Scientist: A phenylalanine on one of the target's helices marks this site, with a run of acidic residues nearby. The target is a HigA family addiction module antidote protein from Pseudomonadota, possibly just one domain of it, and the binder is a nanobody, numbered sequentially along its chain.

Target: MRTLGYVTPGDVLREEFLEPLAISGRQLARDIGVAPNRISQLLKGERSVTAETALLLAKRFETSPEFWLNLQNSHDLEKARDKLSASGLSFPEWGPHSSVL

Starting nanobody: EVQLVESGGGLVQAGDSLRLSCTASGRTSSSDVMAWFRQAPGKEREFVSVILLRTGLGDYADSVRGRFSISADSAKNTVYLQMNSLKPEDTAVYYCAVRPKGEDPALYRSSAYGHWGQGTQVTVSS

Folding the sequences together gives this model.
């Protein structure tokens, strides 16, 4: 089962970056010059990654900005697929390694 | 102890494609990060691509963006690097590496990776 599609960019930020580096959300906010509430909401999945936020995170963690935006897009597609599937729609396989839900 | 085995290298002409594989044995987890690095003769090892196994999403060095694609097959414990539109400057030994959970998240730096394969040669002639 691939319900991992509810992984938010905030989940990745917390688990793959902040926790391994022992960086708090408040420390990240200071490091990139944004209000702590923006980071808090991102970590909670209540705020989407914008282009500005993607650039700031990319600079801080030495990723591409597209890395963060693609995480957002992947999350949004999985969420939308789940919602539409619950209403009775089905979708084709989109790639050679995709599996049916 | 994790062991990594690369395969799929070879000699090709400019414009050709190759697909590299990296198969992991031993302990790995879905929270691990896997990457490809390359080293040309006389140069330092450089970052090529990285994949977050948890999401299947990857990132790339600017020099390969748009030409290379990284993916994973968790059922086979294998990471792939699809290399399209190869150029002579892509000639190098390609290394697969893994960064276990809790390690330095400097995704682009070889020093952040603790386990390496022995490498596979890719040679692109014009």
């Amino acid at each position: 089962m691939r319900t991992l599609g509810y992984v938010t960019p905030g989940d990745v930020l917390r688990e793959e970056f902040l926790e391994p580096l022992a960086i708090s959300g408040r420390q990240l906010a200071r490091d990139i010059g944004v209000a702590p509430n923006r980071i808090s909401q991102l970590l909670k999945g209540e705020r989407s990654v914008t282009a500005e936020t993607a650039l700031l995170l990319a600079k801080r963690f030495e990723t591409s900005p597209e890395f963060w935006l693609n995480l957002q897009n992947s999350h949004d597609l999985e969420k939308a697929r789940d919602k539409l599937s619950a209403s009775g729609l089905s979708f084709p396989e989109w790639g050679p390694h995709s599996s049916v839900l | 102890e994790v062991q990594l085995v690369e395969s799929g290298g070879g000699l090709v002409q400019a414009g050709d494609s190759l697909r590299l594989s990296c198969t992991a044995s031993g302990r790995t987890s879905s929270s691990d990060v896997m990457a490809w690095f390359r080293q040309a003769p006389g140069k330092e090892r450089e970052f090529v691509s990285v994949i977050l196994l948890r999401t299947g999403l990857g990132d790339y060095a600017d020099s390969v963006r748009g030409r290379f694609s990284i993916s994973a097959d968790s059922a086979k414990n294998t990471v792939y690097l699809q290399m399209n539109s190869l150029k002579p400057e892509d000639t190098a030994v390609y290394y697969c590496a893994v960064r276990p959970k809790g390690e330095d998240p400097a995704l682009y730096r070889s020093s952040a990776y603790g386990h390496w394969g022995q490498g596979t040669q890719v040679t692109v002639s014009s």

Colleague: Every structure and outcome here is computed rather than measured. That phenylalanine is the target's Phe67, and the nanobody's CDR2 loop meets it with Leu52 and Asp59. CDR3 reaches toward the target's Glu16, Phe17, Leu21 and Glu62. Each mutant is compared with the baseline, the best design so far.

Scientist: What happens with L52F and R54I together in CDR2?

Colleague: A large predicted loss. The binder's Leu52 rests against the target's Val12 and Phe67, while Arg54 lies on Val7 and forms a salt bridge with Glu15. The mutant has no reliable pose. Phenylalanine may crowd the leucine's space, and isoleucine cannot pair with a carboxylate, but their effects can't be separated.

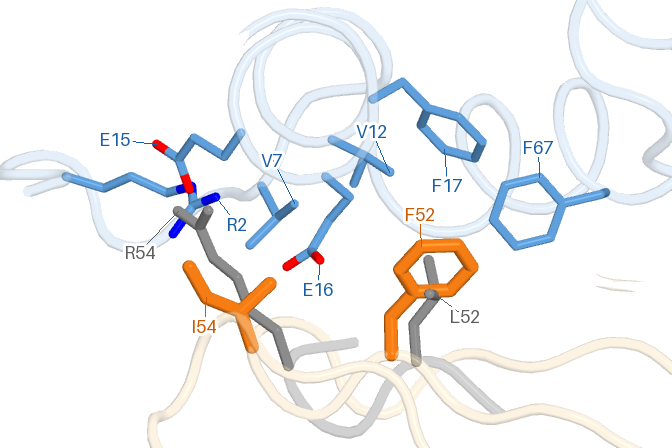
L52F and R54I near the target's Val12, Glu15 and Phe67, with old side chains in gray, new ones in orange and target residues in blue. The close-ups each come from a single predicted structure, whose polar contacts are dashed; the discussion ignores those that don't recur across predictions.

Scientist: And R99G, in CDR3?

Colleague: It underperforms in silico. The binder's Arg99 forms a salt bridge with the target's Glu16, and with glycine the placement becomes uncertain. Losing the positive charge is a plausible cause, though a looser loop could contribute.

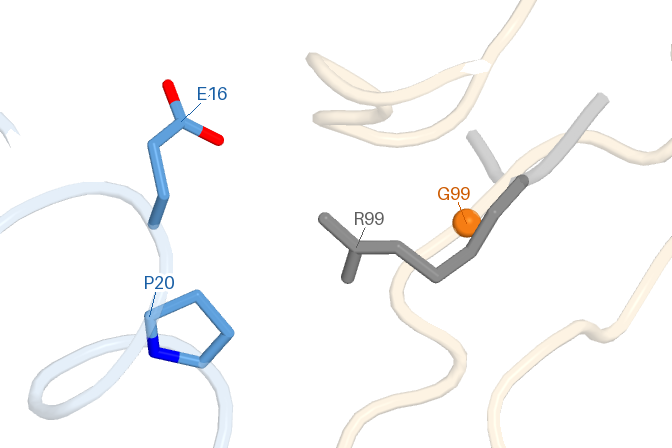
R99G with the target's Glu16 and Pro20.

Scientist: What about R99I with Y108V?

Colleague: That also scores below the baseline, with no dependable pose. Isoleucine cannot keep the salt bridge to the target's Glu16, and valine is much shorter than the binder's Tyr108, which lies against Glu62 and Thr63. Either change could be responsible.

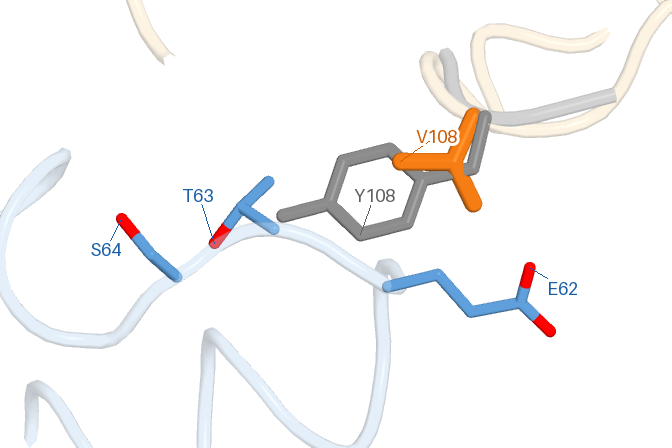
Y108V with the target's Glu62, Thr63 and Ser64.

Scientist: How does L57I with R99K fare?

Colleague: It outperforms the baseline in silico by a wide margin, and both swaps carry forward. In CDR2, Leu57 contacts the target's Asn70 and Leu71, whereas Ile57 also reaches Phe67 and Ser74. Lys99 keeps the salt bridge with Glu16, and the backbone of the binder's Gly102 gains a hydrogen bond to that glutamate. Isoleucine branches closer to the backbone, which may suit this helix surface, but neither swap can take the credit alone.

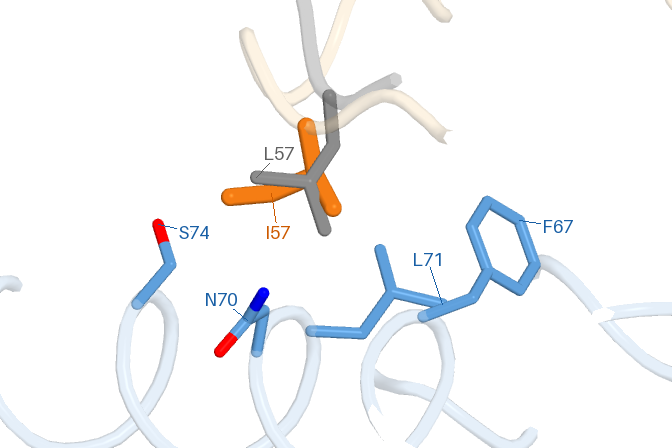
L57I with the target's Phe67, Asn70, Leu71 and Ser74.

Scientist: Next door in CDR2, what does G58S do?

Colleague: The predicted effect is strongly negative. Glycine and serine both only graze the target's Phe67, so the contacts don't explain it. Glycine allows backbone angles that other residues resist, and the loop may need that freedom.

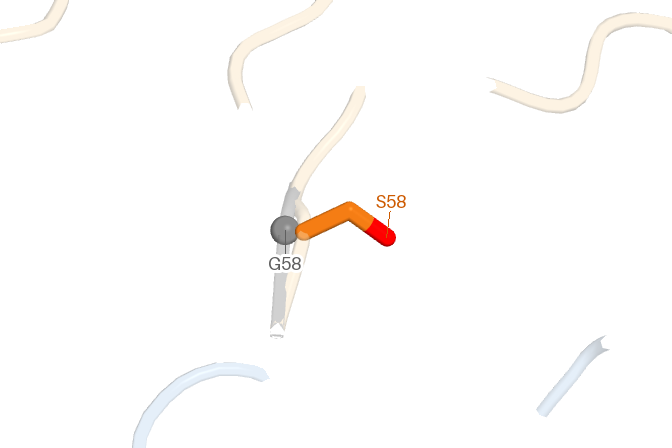
G58S, with no target residue close enough to be drawn.

Scientist: And P105K in CDR3?

Colleague: It scores about level with the baseline, so it isn't kept. Pro105 sits against the target's Pro20 and Leu21, while lysine only brushes Pro20. The hydrogen bond from the binder's Gly102 to Glu16 also disappears. Apparently neither that bond nor the proline's packing is essential.

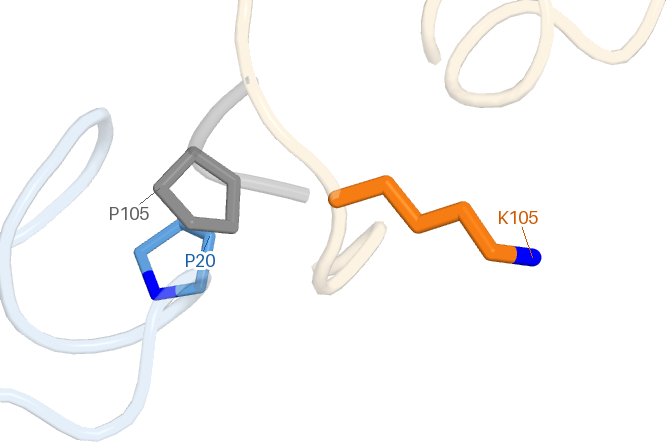
P105K beside the target's Pro20, with the old binder laid onto the new pose.

Scientist: What does D59N do in CDR2?

Colleague: It brings a large predicted loss. The binder's Asp59 hydrogen-bonds to the side chain and backbone of the target's Ser64, and it leans on Phe67. Asparagine keeps only the Phe67 contact. The shapes are nearly identical, which suggests that this spot favors a charged carboxylate, a stronger hydrogen-bond acceptor than an amide.

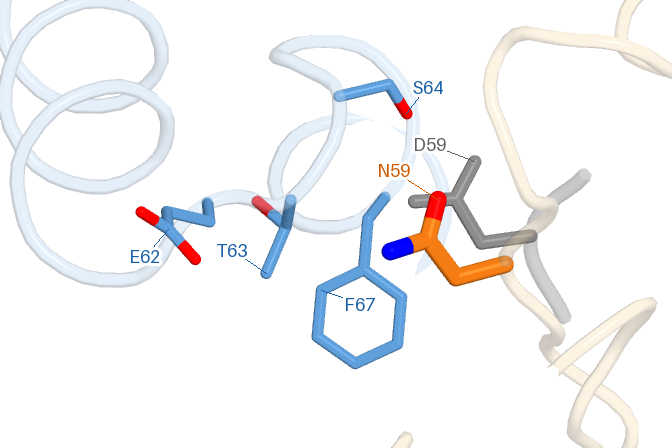
D59N with the target's Thr63, Ser64 and Phe67.

Scientist: Suppose D59N comes with Y108F?

Colleague: That mutant scores far below the baseline too. Here Asn59 touches Phe67 and manages a hydrogen bond to the target's Ser64, but the bond to its backbone is still missing. Phe108 lies against Glu62 and Thr63 just as tyrosine does. D59N alone is enough for a large predicted loss, so this says little about the tyrosine's hydroxyl.

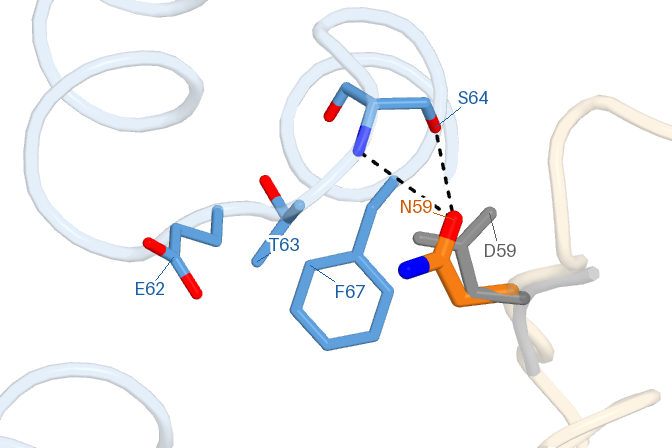
D59N in the mutant that also carries Y108F, with the target's Ser64 and Phe67.

Scientist: How about R54H and I57Y?

Colleague: They underperform badly in silico, and the binder has no convincing placement. Histidine is shorter than arginine and mostly neutral, so it is a poor substitute in the salt bridge with the target's Glu15. Tyrosine may be too bulky where Ile57 meets Phe67 and Leu71. The blame could lie with either or both.

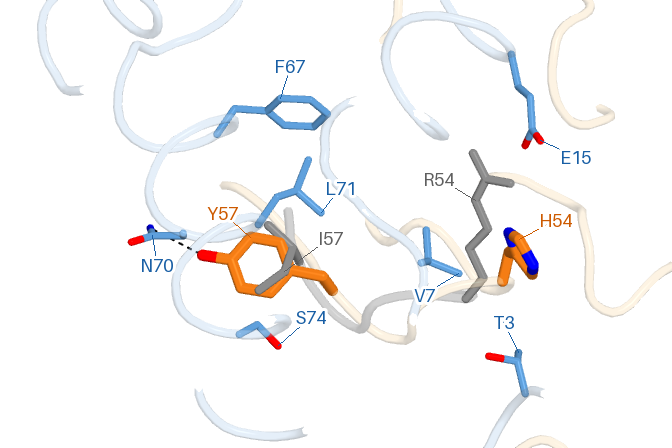
R54H and I57Y with the target's Glu15, Phe67, Asn70 and Leu71.

Scientist: And G58E?

Colleague: A large predicted loss, with no trustworthy pose. The binder's Gly58 hardly meets the target, only skimming Phe67. Since small, neutral serine also does poorly there, I suspect that having a side chain at all disturbs CDR2, whatever its charge.

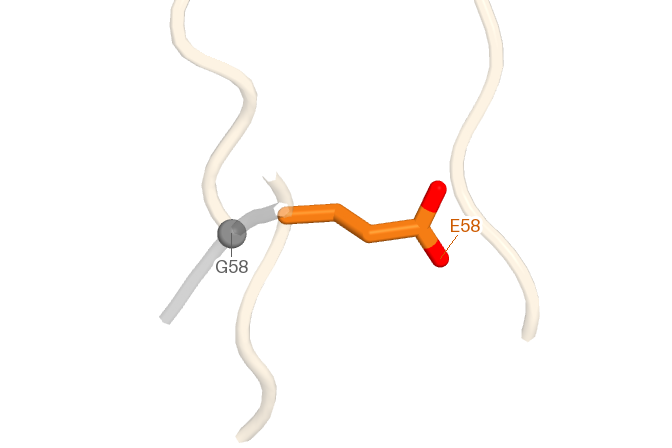
G58E, with no target residue near enough to be shown.

Scientist: What about R54K on its own?

Colleague: Its predicted effect is negative. Lys54 lies on the target's Val7, but the salt bridge with Glu15 is gone and its positive charge ends up near the target's Arg2. Charge alone seems insufficient. Arginine's longer reach and broad guanidinium group probably help it engage the glutamate.

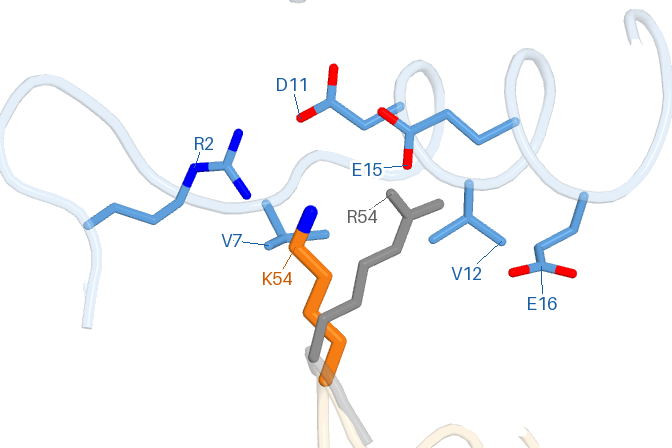
R54K with the target's Arg2, Val7 and Glu15.

Scientist: Take T55I in CDR2 with K101R in CDR3.

Colleague: The pair scores below the baseline. Thr55 touches the target's Val7 and Leu71, but isoleucine keeps only Val7. Arg101 preserves the lysine's salt bridge with Glu15 and adds packing on Glu16. Elsewhere, the binder's Leu52 trades Val12 for Glu16, Ile57 loses Asn70, and Lys99 loses its salt bridge with Glu16. One or both larger side chains may be nudging their neighbors out of place.

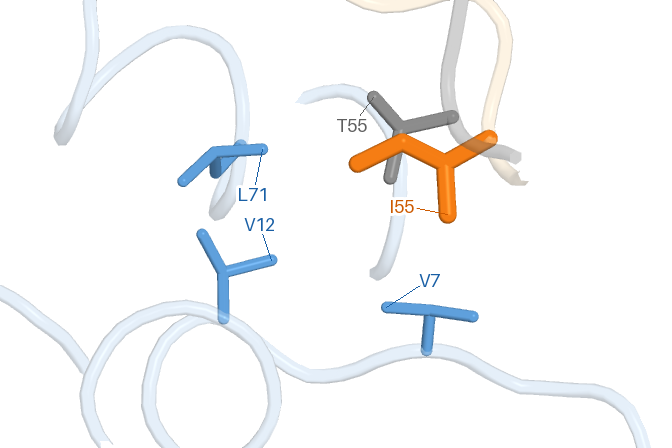
T55I with the target's Val7, Val12 and Leu71.

Scientist: And T55L with I57S?

Colleague: That underperforms heavily in silico. The pose shifts, and Leu55, like isoleucine there, holds the target's Val7 but loses Leu71. Ser57 gives up Phe67 and only skims Asn70, Leu71 and Ser74. A small polar residue probably leaves that largely nonpolar patch poorly covered, although its share of the loss isn't isolated.

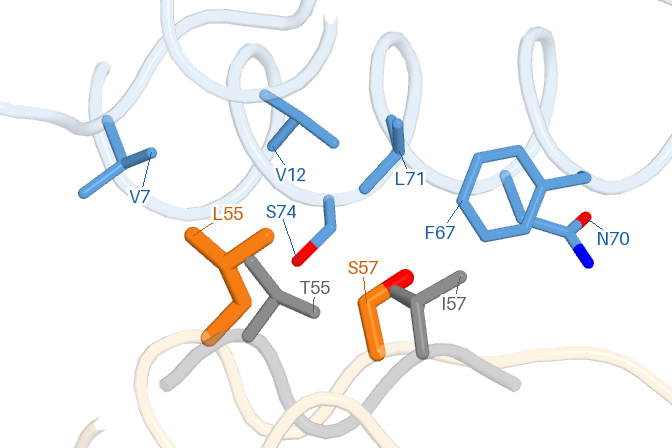
T55L and I57S with the target's Val7, Phe67, Asn70, Leu71 and Ser74.

Scientist: In CDR3, what do P105G and A106Y give?

Colleague: A predicted gain, and this mutant becomes the baseline. Ala106 has no consistent contact, whereas Tyr106 settles against the target's Leu21, Phe61 and Glu62 and hydrogen-bonds to Arg60. Gly105 exchanges the proline's packing on Pro20 and Leu21 for light contact with those residues, Glu16 and Phe17. The ring plausibly covers unused hydrophobic surface, and glycine may let the loop adjust, but the swaps are only seen together.

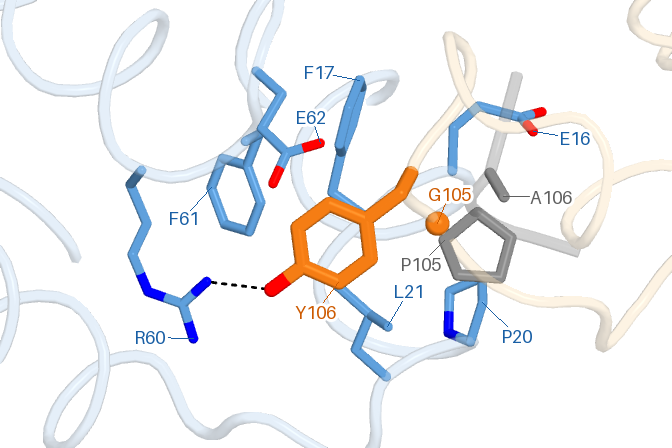
P105G and A106Y with the target's Pro20, Leu21, Arg60, Phe61 and Glu62.

Scientist: What about E103Q in the same loop?

Colleague: The predicted effect is essentially neutral, and the binder keeps Glu103. Glutamate and glutamine each make only glancing contact with the target's Pro20, so the charge at this peripheral position seems to matter little.

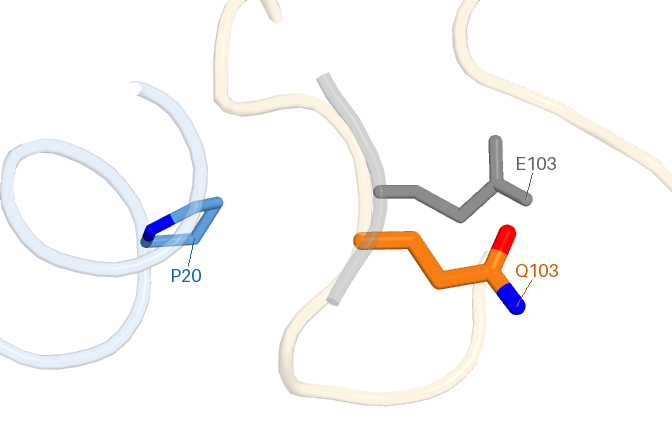
E103Q beside the target's Pro20.

Scientist: How do I57V and D59L fare?

Colleague: They score far below the baseline, and no clear pose emerges. Valine is a carbon short of the isoleucine that spans the target's Phe67, Asn70, Leu71 and Ser74. Leucine cannot make Asp59's hydrogen bonds to Ser64. That fits the asparagine result, and it leaves valine's own effect unknown.

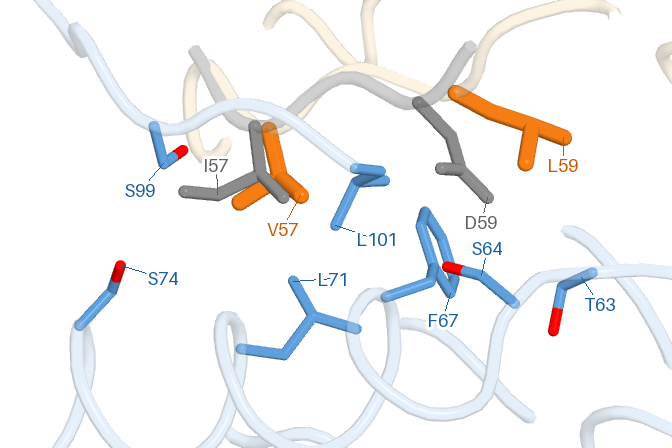
I57V and D59L with the target's Ser64, Phe67, Leu71 and Ser74.

Scientist: And I57F with G102Y?

Colleague: The predicted loss is large. Phe57 still meets the target's Phe67, Asn70 and Leu71, but not Ser74. Gly102 brushes Pro20, while Tyr102 finds no lasting partner. The pose moves, separating the binder's Thr55 from Leu71 and breaking the salt bridge between Lys99 and Glu16. Either new ring could be forcing that movement.

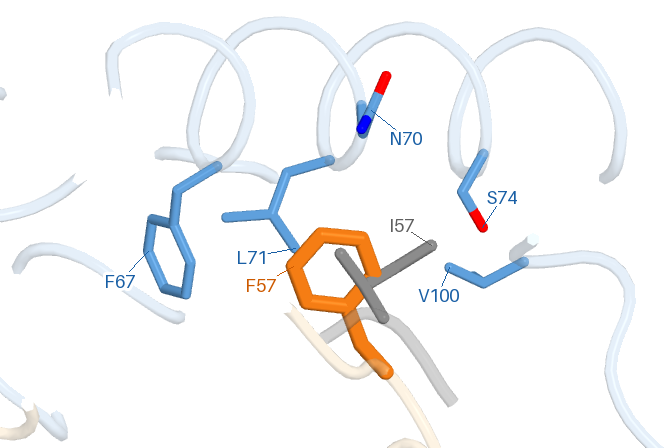
I57F with the target's Phe67, Asn70, Leu71 and Ser74.

Scientist: What does D104S do in CDR3?

Colleague: It outperforms the baseline in silico and is carried forward. Asp104 only grazes the target's Pro20 and Leu21, and serine only Pro20. The new contact is next door, where the binder's Gly105 forms a backbone-to-backbone hydrogen bond with Pro20. A smaller, uncharged residue may let the loop settle against this nonpolar edge.

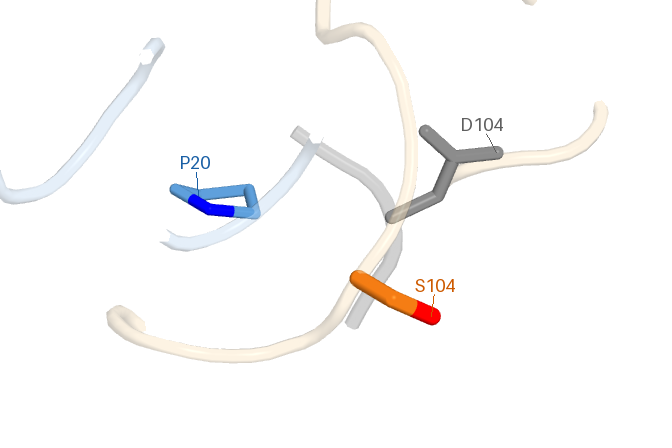
D104S beside the target's Pro20, with the old binder laid onto the new pose.

Scientist: And S30T with S31G, in CDR1?

Colleague: There is no real predicted change, so the baseline stays. Neither serine nor threonine at the binder's position 30 makes a steady contact, and both residues at 31 just skim the target's Glu16. This part of CDR1 appears to contribute little.

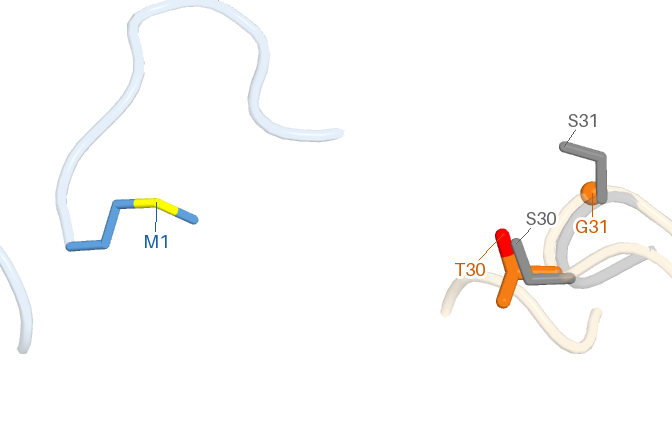
S30T and S31G with the target's Met1.

Scientist: Which design comes out best overall?

Colleague: The one carrying L57I, R99K, D104S, P105G and A106Y. It scores far above the starting nanobody, and its interface is predicted with confidence.

Final nanobody: EVQLVESGGGLVQAGDSLRLSCTASGRTSSSDVMAWFRQAPGKEREFVSVILLRTGIGDYADSVRGRFSISADSAKNTVYLQMNSLKPEDTAVYYCAVKPKGESGYLYRSSAYGHWGQGTQVTVSS

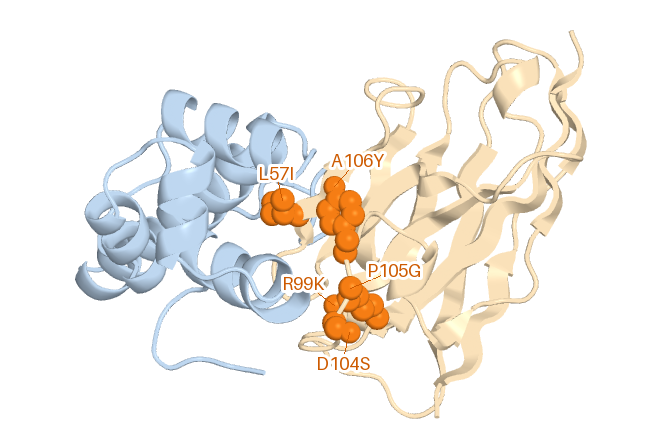
The final complex, with the target in pale blue, the binder in pale orange and side chains that differ from the start as orange spheres.

Scientist: So what does this target want from a binder?

Colleague: The predictions favor a closely fitted CDR2. Compact nonpolar side chains, Leu52 and Ile57, cover the target's Val12, Phe67 and Leu71, and the small Thr55 spans Val7 and Leu71. Asp59 supplies a carboxylate for Ser64, and Gly58 probably preserves the loop's shape.

The target's acidic helix favors positive partners, with the binder's Arg54 and Lys101 both pairing with Glu15. A basic residue at 99 also appears useful, although its salt bridge with Glu16 isn't among the final model's main contacts.

In CDR3, the predictions favor small residues at 104 and 105, with the backbone bonding to the target's Pro20, followed by larger hydrophobic ones. In the final model, Tyr106 covers Leu21 and Phe61 and hydrogen-bonds to Phe61's backbone. Leu107 lies on Glu16 and Phe17, and Tyr108 on Phe17 and Thr63.

The predictions argue against replacing Gly58, neutralizing Asp59, shortening Arg54 or putting glycine at 99. Aromatic rings at 52 or 57 and larger side chains at 55 also look unfavorable, though that evidence comes only from paired swaps.